Biochemist: A phenylalanine sits at the heart of this site, on a strand of an ACT domain-containing protein from Cytophagales. The binder is a nanobody, and I number both chains sequentially, without an antibody scheme.

The target is: MNNSVTANEVTPATYRVVGFDRLRFVDDVTNAIPQDDTCRIVGLSFLADGVRVDGRLTVNIPDEGHRMKLDRQLRAIRGIVSVTQIN

The starting nanobody is: QLQLVESGGGLVQAGGSLRLSCTASGSVNMIGWFRQGPGKEREFVASINWESGIIYYVDSVKGRFTISRDNAKNTLYLQMNSLKSEDTAVYYCAAVVIRGSDYSNHWGKGTRVTVSS

Predicted starting complex, target first:
Amino acid sequence: MNNSVTANEVTPATYRVVGFDRLRFVDDVTNAIPQDDTCRIVGLSFLADGVRVDGRLTVNIPDEGHRMKLDRQLRAIRGIVSVTQIN
Amino acid sequence: QLQLVESGGGLVQAGGSLRLSCTASGSVNMIGWFRQGPGKEREFVASINWESGIIYYVDSVKGRFTISRDNAKNTLYLQMNSLKSEDTAVYYCAAVVIRGSDYSNHWGKGTRVTVSS
């Protein structure tokens, strides 16, 4: 048995993160990830157009507590337009 | 189609004050101000998230500029105090509107601010 061993992995969560196009918006998004070993960025992509930054953030999140903290920190980013989990 | 109409620009002495207005013809999710000075790229100045009320200012204007709003008039204000020559620019109101998963950007035509020394 090489793959019937259960994978207890939490499915990575993908957030659409949208804000006004300002200096250090991207830095603030990455700094919203808890800085311990338990959350890992799996994917990060941003598109800026001079008004808006529209980004996708995918994170392996080990539990609901970390998810709630991340959600709160993302929503508190100054200049945030919206944060939506899309998966 | 959302319309944004700015007003309140003009000529003012350094150290003076102006108040800009931006009236939106419909609901917005985020609204704020950008400016473009002579020979410069357009830059972000300040914004408010309409639902949450969270306000952000670029460092160069923090403490001198204040956003306020009148919900009944669907109007955003920018109070500009202690104006400096580097604040000379065309000021643009800009907004982001969300409809489902679609985001749209909207600009006003701008209002000119000139700060003389």
């Amino acid at each position: 048995m090489n793959n019937s061993v259960t994978a207890n992995e939490v499915t990575p969560a993908t957030y659409r993160v949208v804000g006004f196009d300002r200096l250090r918006f991207v830095d603030d998004v990455t700094n919203a990830i808890p800085q311990d070993d338990t959350c890992r960025i799996v994917g990060l992509s941003f598109l800026a157009d001079g008004v808006r930054v529209d980004g996708r953030l995918t994170v392996n999140i080990p539990d609901e507590g970390h998810r709630m903290k991340l959600d709160r920190q993302l929503r508190a980013i100054r200049g945030i337009v919206s944060v939506t989990q899309i998966n | 189609q959302l319309q944004l109409v700015e007003s309140g620009g003009g000529l003012v002495q350094a150290g003076g004050s102006l108040r800009l207005s931006c009236t939106a013809s419909g609901s917005v999710n985020m609204i704020g101000w950008f400016r473009q000075g002579p020979g410069k790229e357009r830059e972000f100045v300040a914004s408010i998230n309409w639902e949450s009320g969270i306000i952000y200012y670029v460092d160069s204007v923090k403490g001198r500029f204040t956003i306020s709003r009148d919900n009944a008039k669907n109007t955003l204000y920018l109070q500009m105090n202690s104006l400096k020559s580097e604040d000379t620019a065309v000021y643009y109101c800009a907004a982001v509107v969300i409809r489902g998963s679609d985001y749209s950007n909207h600009w006003g035509k701008g209002t000119r601010v000139t700060v003389s020394s």

How do they meet?

Structural biologist: The structures, and whether each mutation helps or hurts binding, are computed predictions that no measurement has confirmed. That phenylalanine, target F20, is surrounded by binder M30, F44, S47 and V96. Binder F34 and W107 rest on target V51, and binder Y56, Y103 and N105 reach the arginines around this hydrophobic patch.

Biochemist: Taking this as the parent, the design to beat, what does N49->H do?

Structural biologist: It is predicted to be tolerated, and the parent stays. Binder N49 hydrogen-bonds to the backbone of target I80, whereas histidine bonds to the backbone of neighboring V81 and leans on that residue. It looks like an even trade.

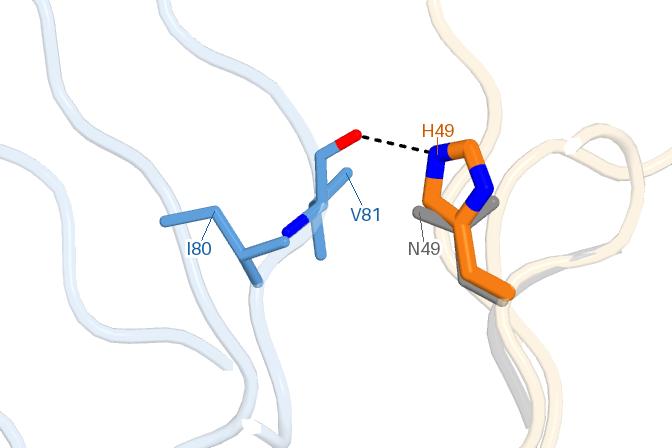
Binder N49->H near target I80 and V81, with the old side chain gray, the new one orange and target residues blue. Only one of the repeated predictions is pictured each time, with dashes for its possible hydrogen bonds; the text counts only contacts that most of the models share.

Biochemist: What about G32->K?

Structural biologist: Predicted affinity falls sharply. Binder G32 only grazes target F20, and the lysine variant cannot be placed reliably. I infer that a long, charged side chain has no room beside the ring.

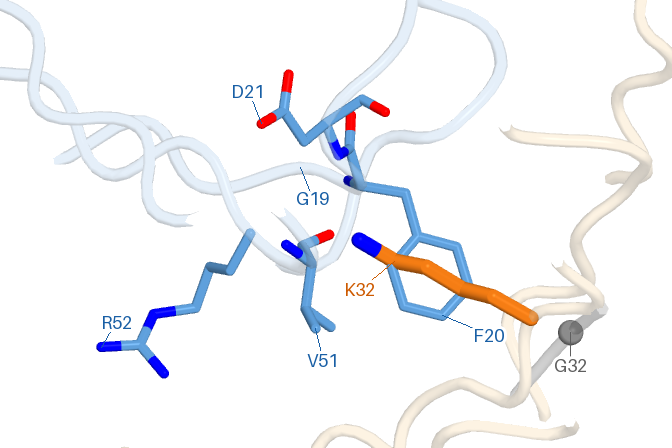
Binder G32->K laid onto the parent's pose, with target G19, F20, D21, V51 and R52.

Biochemist: And next door, I31->M?

Structural biologist: It ranks level with the parent and is not kept. Either side chain makes only marginal contact with target F20, so this hydrophobic swap probably matters little to the interface.

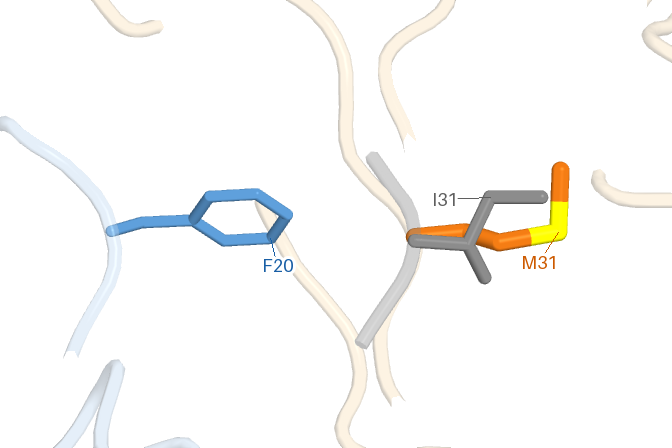
Binder I31->M beside target F20.

Biochemist: How does N105->L fare?

Structural biologist: It is predicted to diminish binding. Binder N105 hydrogen-bonds to target D49 and R52 while touching V51. The variant has no dependable pose, but a leucine side chain cannot make those bonds, which is a plausible cost beside charged residues.

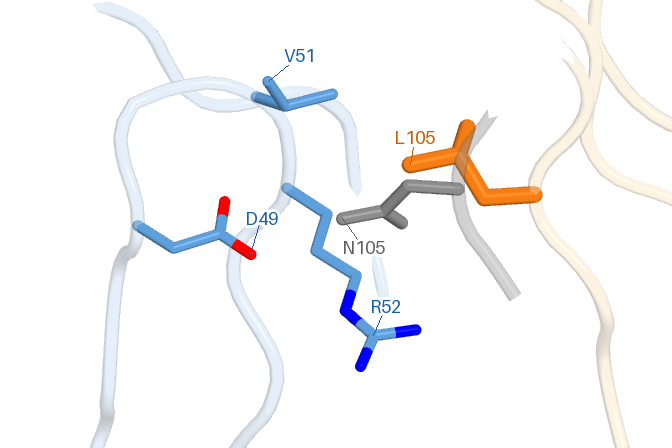
Binder N105->L with target D49, V51 and R52.

Biochemist: What happens with Y56->H?

Structural biologist: Predicted affinity holds steady, so the parent remains. Binder Y56 lies against target R22 and R78, and the smaller ring keeps only R78. Binder N49 also loses its bond to the target I80 backbone, which suggests that neither lost contact is essential.

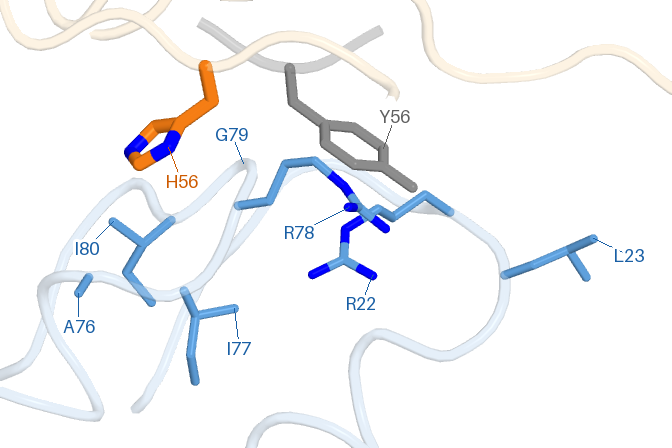
Binder Y56->H amid target R22, L23 and A76 through I80.

Biochemist: And G32->V?

Structural biologist: That variant ranks lower. Where glycine just brushes target F20, valine yields no trustworthy arrangement of the complex. Since valine is uncharged, bulk seems the problem it shares with lysine.

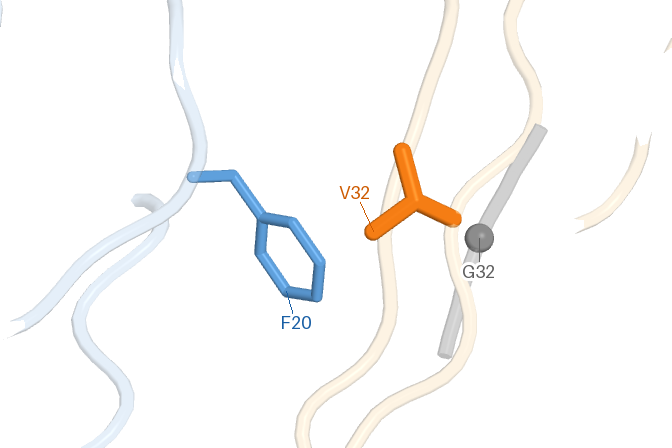
Binder G32->V beside target F20.

Biochemist: What does a negative charge do, in S104->E?

Structural biologist: It is predicted to be tolerated, without displacing the parent. Glutamate could in principle pair with target R52, but like serine it hardly reaches that residue, and no salt bridge appears.

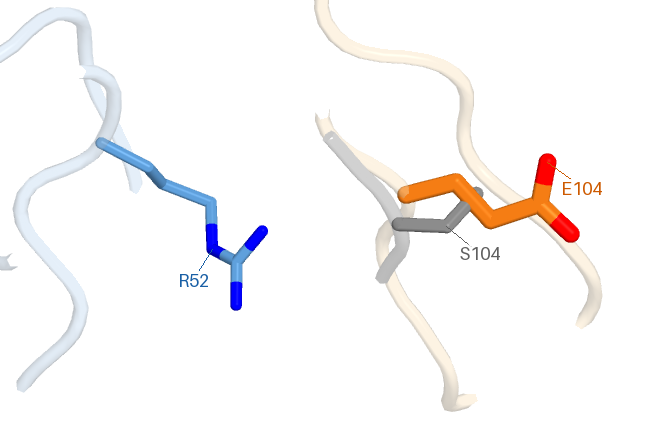
Binder S104->E near target R52.

Biochemist: How about Y56->S?

Structural biologist: It is predicted to boost binding and becomes the parent. Serine gives up the tyrosine's contact with target R22, keeps R78 and hydrogen-bonds to the G79 backbone. Binder F34 also gains contact with target F20, and binder V96 with target V81. The short hydroxyl side chain may suit this loop, although those added hydrophobic contacts also arise in variants that rank level.

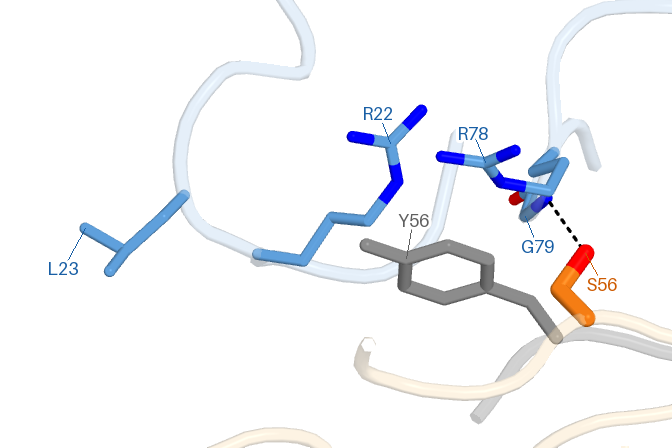
Binder Y56->S with target R22, L23, R78 and G79.

Biochemist: On that parent, what does N105->S do?

Structural biologist: It comes out ahead in the prediction and is carried forward. Serine preserves the asparagine's hydrogen bonds to target D49 and R52 and its contact with V51, though it no longer lies against R52. Binder A94 now reaches target V51, while binder M30 leaves target I80. Making the same bonds with a shorter side chain may let the nanobody settle closer to V51.

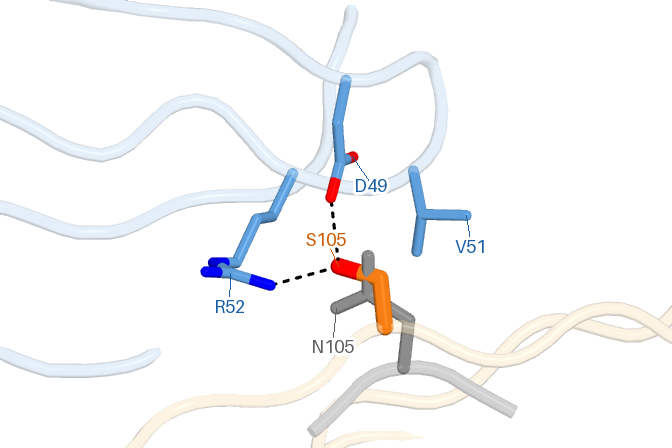
Binder N105->S with target D49, V51 and R52.

Biochemist: And S104->P?

Structural biologist: It is predicted to be damaging. Proline, like serine, only skims target R52, but its neighbors suffer. Binder Y103 stops packing against R52, binder S105 loses its hydrogen bond to it, and binder W107 leaves target G50. Proline's rigid backbone probably distorts this stretch.

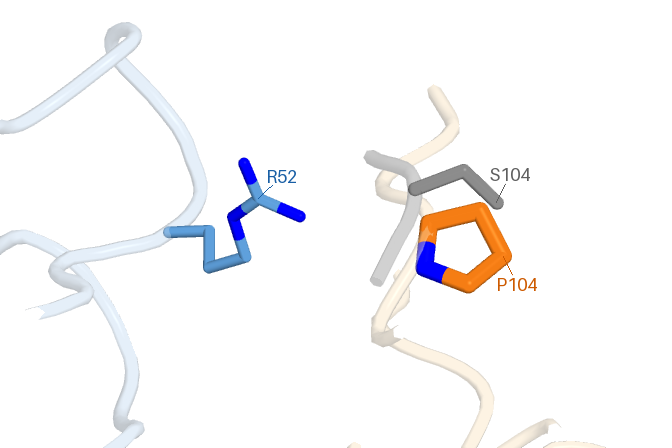
Binder S104->P near target R52.

Biochemist: What comes of Y103->V?

Structural biologist: It ranks about the same, and tyrosine stays. Valine loses the packing and hydrogen bond with target S82, yet still touches R16, V18 and R52. It also keeps the bond from its own backbone to target R52, which needs no aromatic ring.

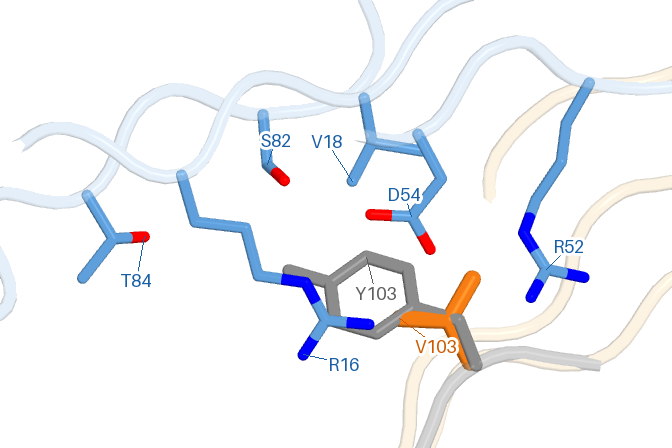
Binder Y103->V with target R16, V18, R52 and S82.

Biochemist: How does M30->A compare?

Structural biologist: Predicted affinity rises greatly, making this the new parent. Methionine touches target F20, G79 and V81, while alanine keeps just F20 and V81, and binder Y103 stops packing on target R52. Lost contacts alone don't explain the gain. Perhaps the long, flexible methionine crowds a spot where a methyl group is enough.

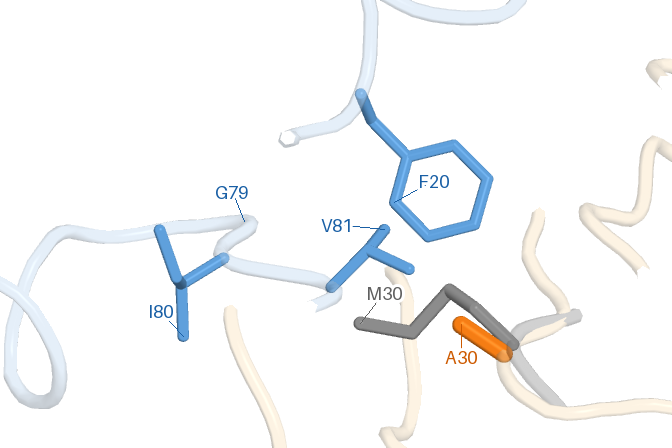
Binder M30->A with target F20, G79, I80 and V81.

Biochemist: What about G32->L on this background?

Structural biologist: It ranks far lower. Glycine sits at the edge of target F20, and with leucine no convincing pose emerges. Leucine ordinarily suits an aromatic neighbor, so lack of space is again the likely reason.

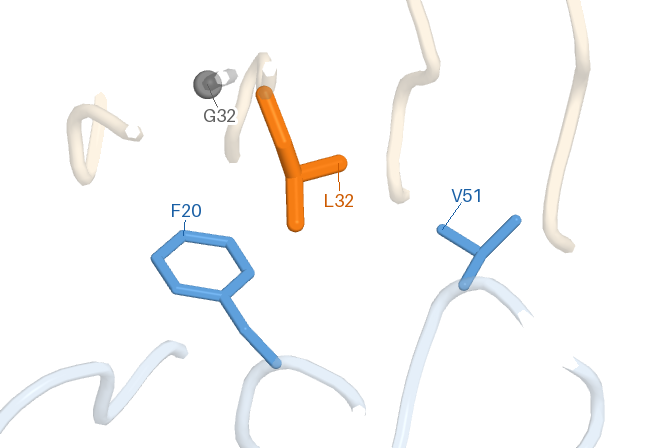
Binder G32->L near target F20 and V51.

Biochemist: And V96->F?

Structural biologist: It is predicted to diminish binding severely. Binder V96 nestles against target F20, R52 and V81. Phenylalanine keeps these and adds G19 and V51, so the contacts themselves don't account for the drop. I suspect the ring overfills the center of the interface.

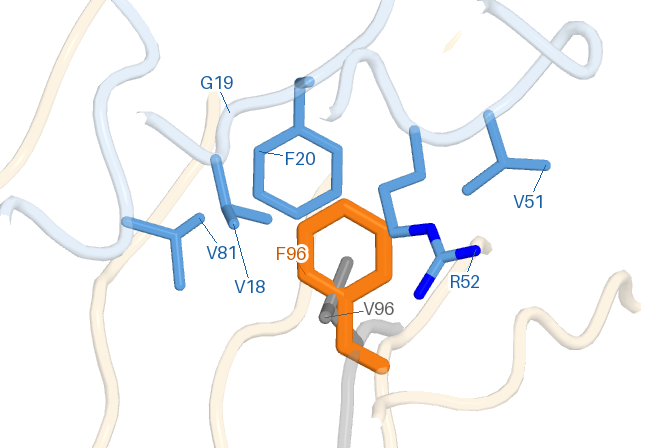
Binder V96->F among target V18, G19, F20, V51, R52 and V81.

Biochemist: What does Y103->V do now that the binder has A30?

Structural biologist: Once more it is predicted to be tolerated, and the parent is unchanged. Here valine loses the tyrosine's contacts with target R16 and V18 and its bond to S82, but packs against R52 and retains the backbone bond to it. The ring's contacts appear dispensable.

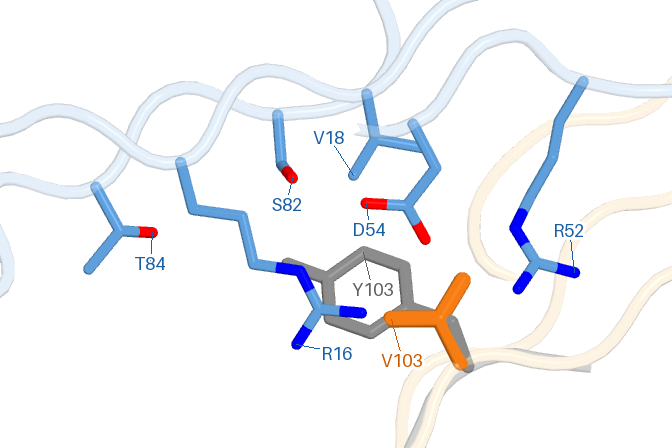
Binder Y103->V in the A30 background, with target R16, V18, R52 and S82.

Biochemist: How does S105->P do?

Structural biologist: It comes out far behind in the prediction. Proline still touches target V51 but forfeits the serine's hydrogen bonds to D49 and R52, and binder K62 ends up near the like charge of target R78. Together with the leucine variant, this suggests that the position needs a hydrogen-bonding side chain, though backbone strain may contribute.

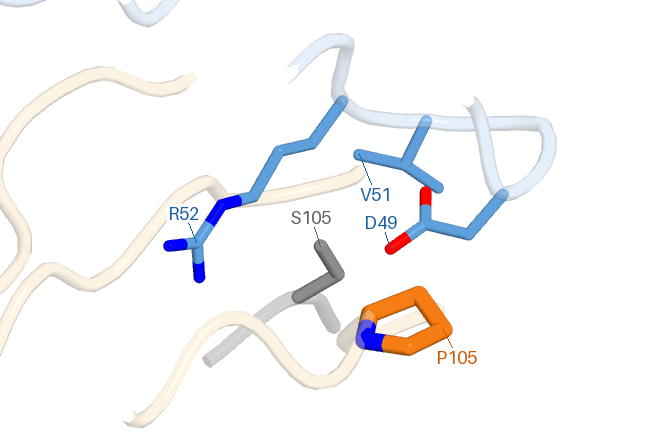
Binder S105->P with target D49, V51 and R52.

Biochemist: What about the reversion S56->Y?

Structural biologist: Predicted affinity is essentially unchanged, so serine stays. Tyrosine lies against target R22, R78 and G79 but lacks the serine's bond to the G79 backbone. Binder D59 loses a salt bridge to target R78 and binder F34 leaves target D21, while binder N49 gains a bond to the target I80 backbone. These changes may cancel, and serine's earlier advantage seems to depend on the rest of the binder.

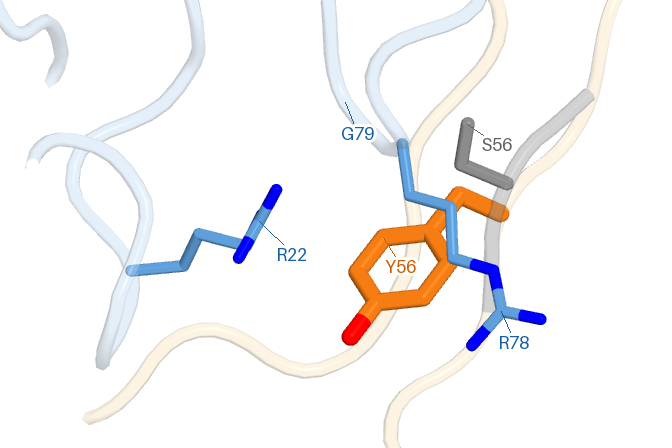
Binder S56->Y with target R22, R78 and G79.

Biochemist: And A94->F?

Structural biologist: It is predicted to be highly damaging. Alanine touches target V51, and phenylalanine reaches F20 as well. Across the interface, binder S56 loses its bond to target G79 and binder D59 its salt bridge to target R78, while binder I54 moves against target A76 and R78. Such scattered changes suggest that the ring shifts how the whole nanobody sits.

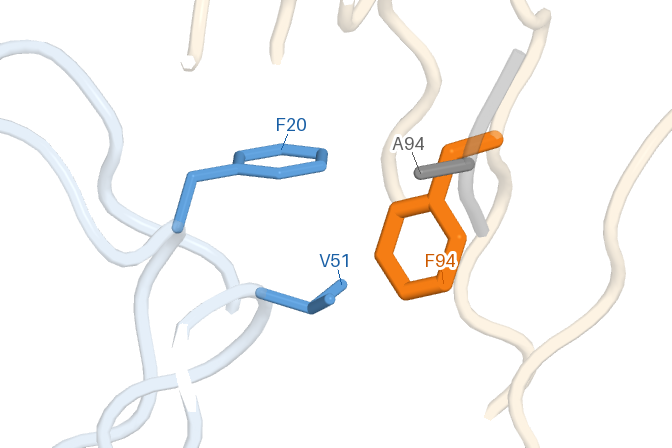
Binder A94->F with target F20 and V51.

Biochemist: Which design ranks highest overall?

Structural biologist: The one carrying M30->A + Y56->S + N105->S, which comes out far ahead of the start in the prediction and has a confidently modelled interface.

Its sequence is: QLQLVESGGGLVQAGGSLRLSCTASGSVNAIGWFRQGPGKEREFVASINWESGIISYVDSVKGRFTISRDNAKNTLYLQMNSLKSEDTAVYYCAAVVIRGSDYSSHWGKGTRVTVSS

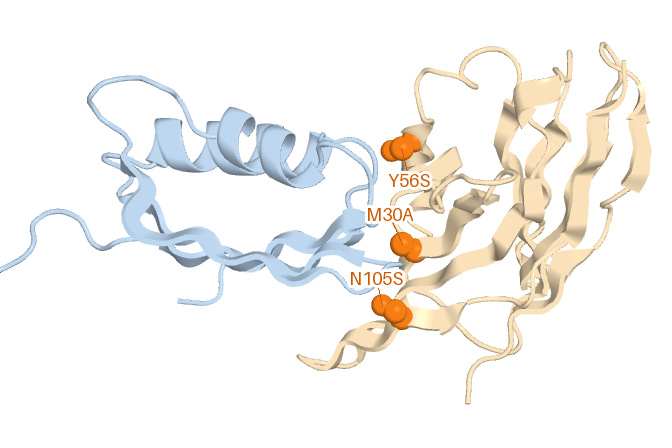
The whole final complex, with the target pale blue, the binder pale orange and the side chains changed by M30->A + Y56->S + N105->S as orange spheres.

Biochemist: So what does this target want from a binder?

Structural biologist: The predictions favor a close hydrophobic fit over target F20, V51 and V81, with compact binder residues A30, A94 and V96, glycine at 32, and the aromatics F34, F44 and W107 around them. At binder position 105 they favor a small polar side chain that hydrogen-bonds to target D49 and R52.

The edges are more forgiving. Binder S56 and D59 engage the target loop at R78 and G79, although tyrosine at 56 ranks as well in the final background. Binder position 103 accepts tyrosine or valine, each bonding to target R52 through the binder backbone.

What the predictions disfavor in the binder is added bulk at 32, aromatic rings at 94 or 96, a long methionine at 30, loss of polarity at 105, and proline at 104 or 105. Near target F20, leaving room appears to matter more than adding contacts.